# Nanobody substitutions against an ArsR family regulator

The target is a DNA-binding transcriptional regulator of the ArsR family.

Target sequence: MSPRTPSKRQGPGKRQRSYAPVFAALGDRTRLSLVVRLSGGQPQSIAQLTEGSPLTRQAITKHLRVLESVGIVHAVRNGRENLFEFNPQPLEEMKRYLDLVSQQWDQALGRLKSFVEE

Starting nanobody, numbered sequentially along the chain: DVQLVESGGGLVQPGGSLRLSCAASGFTSSIIFMSWFRQAPGKEREFIGAIDLIFGTTYYADSEKGRFTISRDNSKNTLYLQMNSLRPEDTAVYYCAAGRNGSLGNPESYGYWGQGTLVTVSS

Co-folded model of the target and the binder:
């Protein structure tokens, strides 16, 4: 009898940090534009997010699902209407990763500067 | 201090074209969207379209699809509205607006407004 019982779903607080899916979700111009619209603070419906767009409601919905799958947006029910709201937390985590990489490069440049000065 | 100044309004015959400009100054990094609205006498302000300043993505009200084009000159901080095939019902004061709220069709999303420029379409 195998003693190991692998989880099919990650619970809150047990999810491993994974930057790659979040970066991949933002690697699309439509999804970047949706994030900009939602980051302004107010939840919006699919109809509102489709307004004026050359894309269909179904296409906008597909993009929102991709963003939702990585936690950048959340569906929030308001009566019978589903609204989507921005969650900044995955982006804050991406910022920390980018800061780490940038700091390592700054330190490498600092070592190079010390090496070439007098 | 954000300032928006519309220009280019005037009298035009039905079927004609007109290009409106909105000169923006004093922009802060908190301004994400610019938009055009219009207000005919006795009516509420009506959303025409918007552009995001980050990616240049344009959005248009369904009622104005195909006749109006929004563009922007980043080097001059100027927003444009090209209006073609004008009709008498397009007669209105046209306003430029700016804000950060992505609820683009809602006038309350915009904290800054120009004074408006009058467009009259008359035979």
């Amino acid at each position: 009898m195998s003693p190991r019982t692998p989880s099919k779903r990650q619970g809150p607080g047990k999810r491993q940090r994974s930057y790659a899916p979040v970066f991949a979700a933002l690697g699309d111009r439509t999804r970047l534009s949706l994030v900009v619209r939602l980051s302004g603070g107010q939840p919006q419906s699919i109809a509102q997010l489709t307004e004026g767009s050359p894309l269909t409601r179904q296409a906008i919905t597909k993009h929102l699902r991709v963003l939702e799958s990585v936690g950048i947006v959340h569906a929030v029910r308001n009566g019978r209407e589903n609204l989507f709201e921005f969650n900044p937390q995955p982006l804050e985590e991406m910022k920390r990763y980018l800061d780490l990489v940038s700091q390592q490069w700054d330190q490498a440049l600092g070592r190079l500067k010390s090496f070439v000065e007098e | 201090d954000v300032q928006l100044v519309e220009s280019g309004g005037g009298l035009v015959q039905p079927g004609g074209s007109l290009r409106l400009s909105c000169a923006a100054s004093g922009f802060t990094s908190s301004i994400i969207f610019m938009s055009w609205f219009r207000q005919a006498p006795g009516k509420e302000r009506e959303f025409i379209g918007a552009i995001d300043l980050i990616f240049g993505t344009t959005y248009y009200a369904d009622s104005e699809k195909g006749r109006f084009t929004i563009s922007r000159d980043n080097s001059k901080n100027t927003l444009y509205l090209q209006m073609n095939s004008l009709r008498p019902e397009d007669t209105a004061v046209y306003y430029c607006a700016a804000g950060r709220n992505g609820s683009l069709g809602n006038p309350e999303s915009y904290g800054y407004w120009g004074q408006g420029t009058l467009v009259t379409v008359s035979s």

All structures and binding outcomes here are computed predictions, not measurements.

## F55→N and Y59→R

Here F55→N with Y59→R sharply lowers predicted binding, so the starting nanobody remains the reference. In its CDR2, F55 lies against target L32, S33 and V36 and makes a backbone hydrogen bond to target R29, while Y59 rests on target R37. The mutant cannot be placed reliably on the target. Asparagine gives up nonpolar surface and arginine would bring like charges together, so either could be responsible.

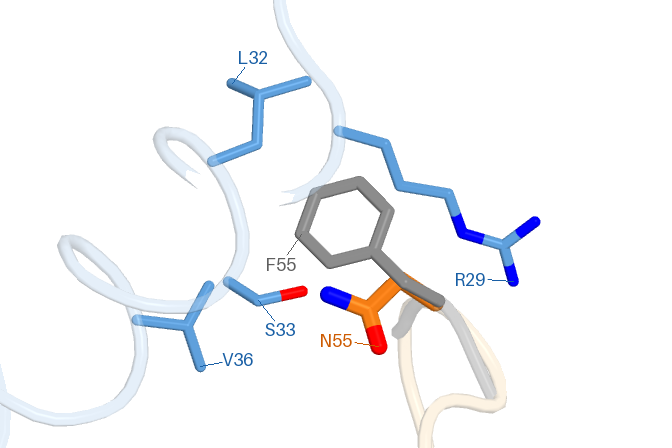
F55→N near target R29, L32, S33 and V36, with the mutant overlaid on the reference pose, the old side chain gray, the new one orange and target residues blue. Throughout, dashed lines are the polar contacts of just the one model drawn; the description keeps to bonds found in a majority of the models.

## F33→Y, G102→N and G105→Y

Between the reference and the mutant with F33→Y, G102→N and G105→Y, the better predicted binder is the reference. There, F33 in CDR1 contacts target V36 and R37. In CDR3, the G102 backbone hydrogen-bonds to target R37 and Q44, and G105 grazes target E51. All three substitutions add bulk, which may crowd the interface, but the mutant's pose is too uncertain to tell.

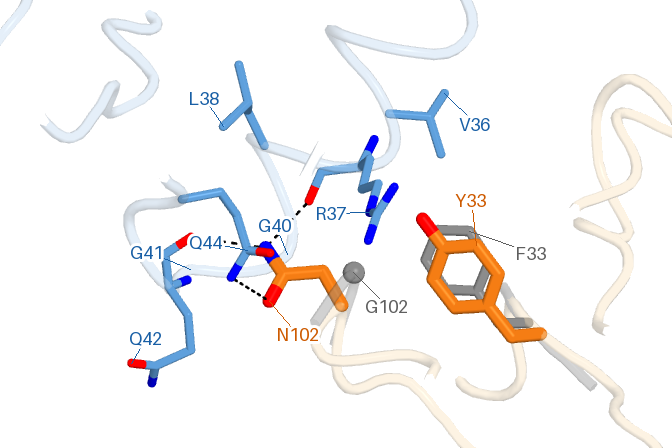
G102→N and F33→Y beside target V36, R37, G40, Q42 and Q44.

## G105→I

Following G105→I, the nanobody is expected to bind more tightly. Isoleucine packs against target E51, which glycine hardly reaches, and the added contact surface plausibly explains the gain. Nearby, binder N101 picks up contact with target G40, while binder G102 loses its backbone hydrogen bond to target R37. This mutant becomes the reference.

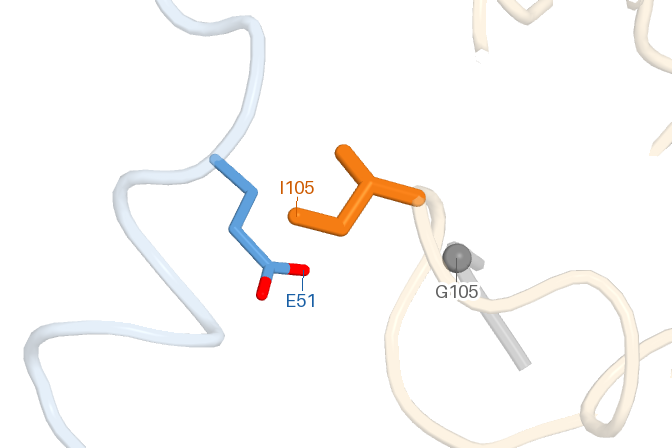
G105→I beside target E51.

## I32→L and R100→L

Here I32→L with R100→L raises predicted binding, and both carry forward. In CDR1, I32 only skims target V36 and S39, whereas leucine, branching farther from the backbone, settles against V36. In CDR3, R100 has marginal contact with target G40, and its replacement finds no steady partner. Binder Y59 loses its packing with target R37. A closer fit at target V36 is a plausible cause, though removing the arginine's charge could also contribute.

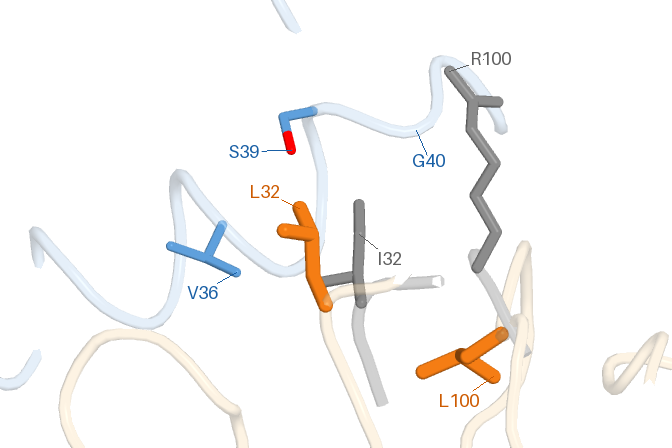
I32→L and R100→L with target V36, S39 and G40.

## F33→V, G102→Y and S103→G

Of the reference and the mutant with F33→V, G102→Y and S103→G, the reference is by far the better predicted binder. Its F33 lies on target V36 and R37, its G102 brushes target Q42 and Q44, and its S103 hydrogen-bonds to target E51. No dependable complex emerges for the mutant. The substitutions shrink a nonpolar side chain, put a ring in place of glycine and remove a bonding hydroxyl, and their effects cannot be separated.

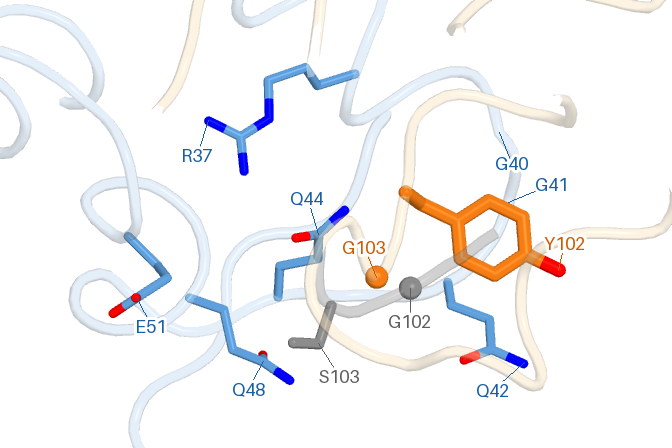
G102→Y and S103→G near target R37, Q42, Q44, Q48 and E51.

## Y59→Q and L104→E

Following Y59→Q and L104→E, the nanobody is expected to bind far less tightly. In the reference, Y59 rests on target G52 and S53, while L104 in CDR3 packs against target R37 and E51 and bonds to E51 through its backbone. The mutant's placement is unresolved. Glutamate might pair with target R37, but it would also bring negative charge close to target E51, and both substitutions sacrifice packing surface.

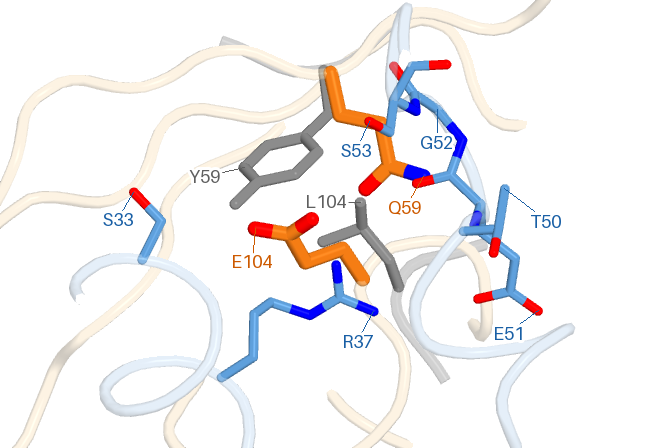
Y59→Q and L104→E overlaid on the reference pose, near target R37, E51, G52 and S53.

## S103→W

Here S103→W lowers predicted binding. The serine's hydrogen bond to target E51 gives way to tryptophan packing against target Q44 and Q48, and binder L104 also loses its backbone bond to E51. Target R37 gains packing from binder Y59 and hydrogen bonds from the binder's G102 backbone. These additions apparently do not compensate, suggesting that a small polar residue suits position 103 better than a large ring.

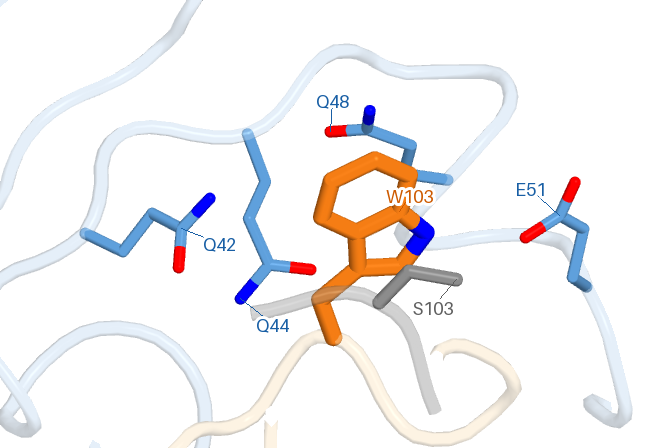
S103→W among target Q42, Q44, Q48 and E51.

## F33→L, F55→V and N101→S

Between the reference and the mutant with F33→L, F55→V and N101→S, the better predicted binder is the mutant, which becomes the reference. Binder L33 gives up the ring's packing on target V36 and R37 and only grazes R37. Binder V55 keeps the backbone bond to target R29 and the contact with target L32, trading packing on target V36 for R29. Binder S101 replaces contact with target G40 by a backbone-to-backbone hydrogen bond with target Q42.

Elsewhere, binder D52 now hydrogen-bonds to target S33 and contacts target V36, binder Y59 returns to target R37, and binder L104 loses its backbone bond to target E51. Smaller side chains may let CDR2 seat differently, but no single substitution can take the credit.

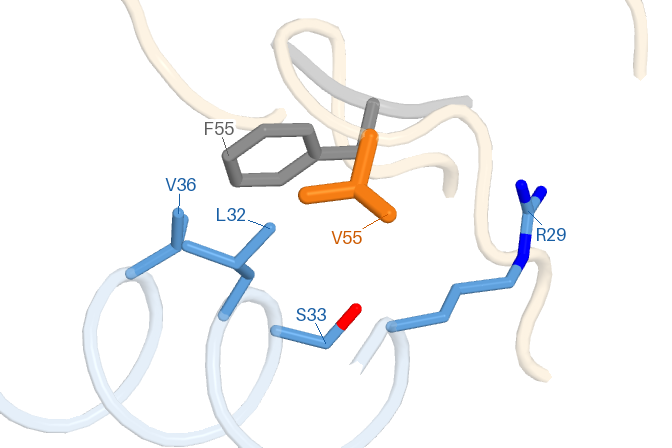
F55→V beside target R29, L32, S33 and V36.

## L104→H

Following L104→H, the nanobody is expected to bind far less tightly. Leucine lies against target R37, and with histidine the complex cannot be modelled with confidence. Arginine offers a hydrocarbon stem as well as a charged tip, and an aliphatic partner probably suits it better here than a rigid, polar ring.

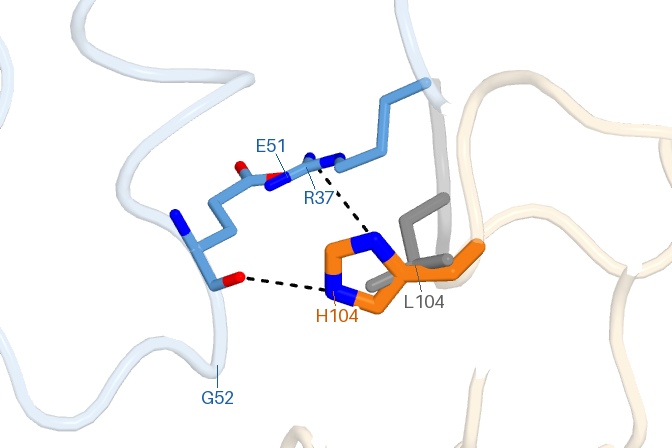
L104→H near target R37, E51 and G52.

## Y59→H and L100→D

Here Y59→H with L100→D greatly lowers predicted binding. In the reference, Y59 spans target R37, G52 and S53, while L100 only skirts target R37 and G40. The mutant has no reliable pose. The tyrosine's broader contact makes its loss the likelier cause, although a new charge at position 100 could also disturb CDR3.

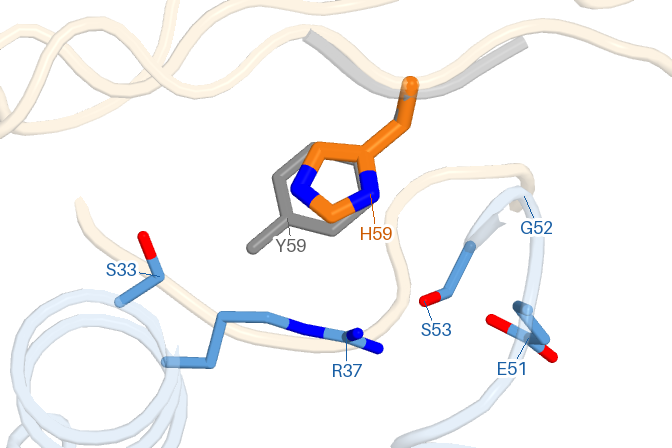
Y59→H with target S33, R37, E51, G52 and S53.

## V55→M and S101→N

Of the reference and the mutant with V55→M and S101→N, neither is predicted to bind clearly better, so the reference stays. Methionine reproduces valine's backbone bond to target R29 and its packing on target R29 and L32. Asparagine exchanges the backbone-to-backbone bond with target Q42 for side-chain bonds to the backbone of target G40 and Q42, and also rests on G40. Binder L104 regains its backbone bond to target E51. The two arrangements appear roughly equivalent.

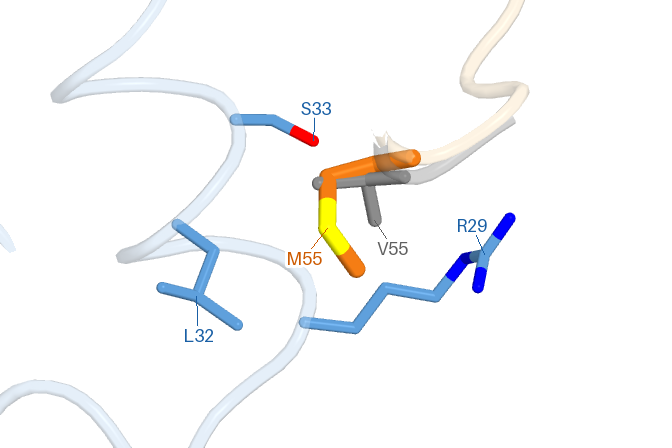
V55→M beside target R29, L32 and S33.

## S101→N and I105→S

Following S101→N and I105→S, the nanobody is expected to bind about as tightly as the reference, and neither substitution is kept. Binder N101 again engages target G40 and Q42. Binder S105 replaces isoleucine's packing on target E51 with backbone and side-chain hydrogen bonds to it. The binder's L104 backbone also bonds to that glutamate, and binder S103 meets target Q48. Polar contacts may thus make up for the lost packing.

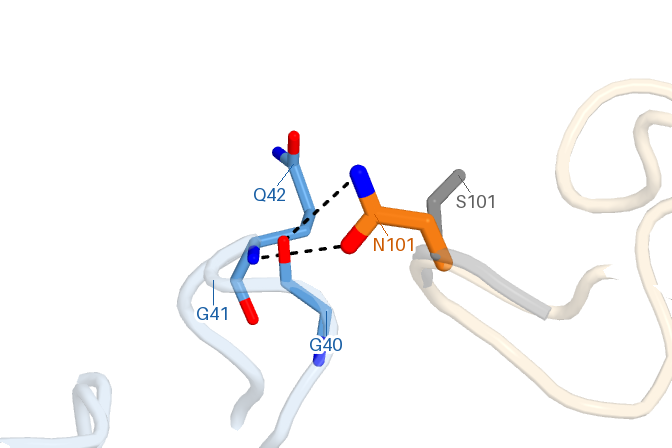
S101→N beside target G40, G41 and Q42.

## D52→M

Here D52→M sharply lowers predicted binding. This CDR2 aspartate hydrogen-bonds to target S33 and contacts target V36, whereas the mutant yields no trustworthy pose. Methionine is longer, uncharged and a poor hydrogen-bond acceptor, so it probably cannot satisfy the serine hydroxyl in the same way.

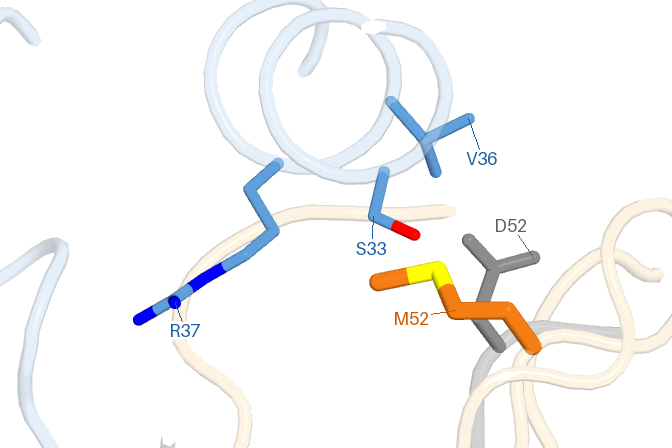
D52→M near target S33, V36 and R37.

## V55→I

Between the reference and the V55→I mutant, neither is the clearly better predicted binder, and valine stays. Isoleucine preserves the backbone bond to target R29 and the packing on target R29 and L32, although binder I54 loses contact with target V36. The extra carbon seems to be tolerated without adding anything.

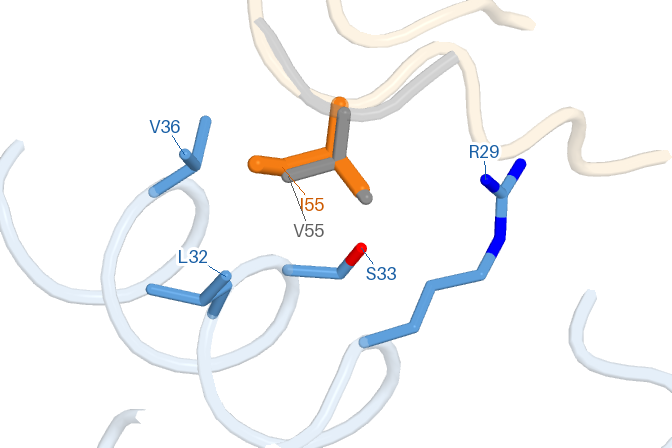
V55→I with target R29, L32, S33 and V36.

## D52→E

Following D52→E, the nanobody is expected to bind about as tightly as the reference, which is retained. Glutamate keeps the hydrogen bond to target S33 and the contact with target V36. In CDR3, L100 and S101 gain packing on target G40 and L104 regains its backbone bond to target E51, while S101 and G102 lose their backbone bonds to target Q42 and Q44, respectively. Since a longer acid is tolerated, methionine's problem is more likely its chemistry than its length.

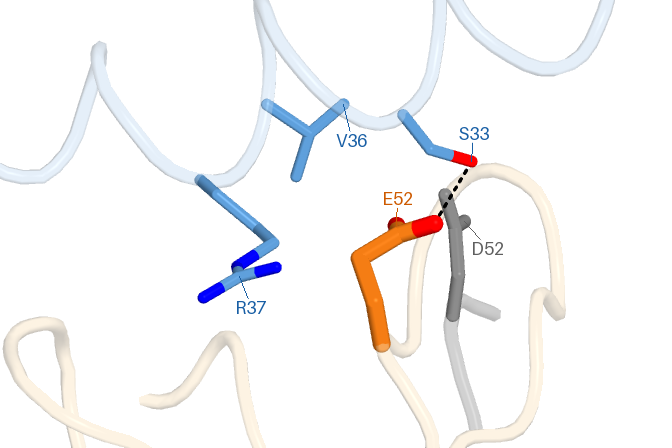
D52→E near target S33, V36 and R37.

## The resulting design and what the target favors

The best design carries I32→L, F33→L, F55→V, R100→L, N101→S and G105→I. Its interface is modelled with confidence, and it is predicted to bind far better than the starting nanobody.

Final sequence: DVQLVESGGGLVQPGGSLRLSCAASGFTSSILLMSWFRQAPGKEREFIGAIDLIVGTTYYADSEKGRFTISRDNSKNTLYLQMNSLRPEDTAVYYCAAGLSGSLINPESYGYWGQGTLVTVSS

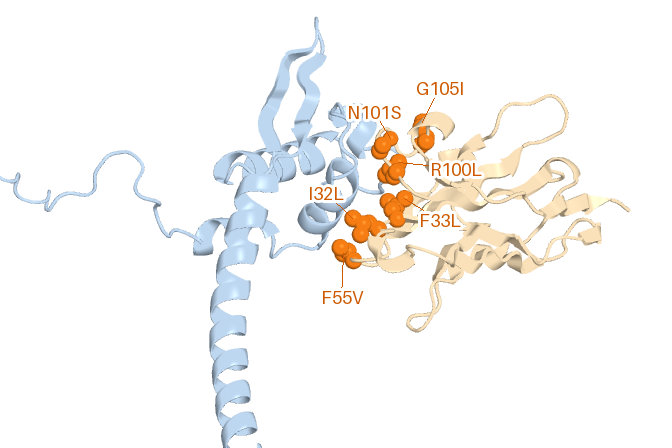
The final complex, with the target pale blue, the nanobody pale orange and side chains that differ from the start as orange spheres.

Along the target's helix from R29 to R37, the predictions favor aliphatic packing around a polar anchor. Binder L32 and I54 cover target V36, and binder position 55 meets target R29 and L32 with valine, isoleucine or methionine. Target S33 takes hydrogen bonds from binder T57 and an acid, aspartate or glutamate, at binder position 52. Target R37 is best served by binder Y59 and L104.

Beyond that helix, the predictions favor backbone hydrogen bonds and compact CDR3 residues. The binder's framework Y60 pairs with the backbone of target G52, serine or asparagine at binder position 101 engages target Q42, and binder G102 bonds to target Q44. Target E51 suits serine at binder position 103 and isoleucine at 105, where serine also serves when accompanied by S101→N. Binder I54, T57 and Y60 are never varied, so their roles rest on modelled contacts alone.

The predictions argue most clearly against methionine at binder position 52, histidine at 104 and, less severely, tryptophan at 103. Replacing Y59, enlarging G102, or placing asparagine at 55 or an acid at 100 or 104 also looks unfavorable, though that evidence comes only from combined substitutions.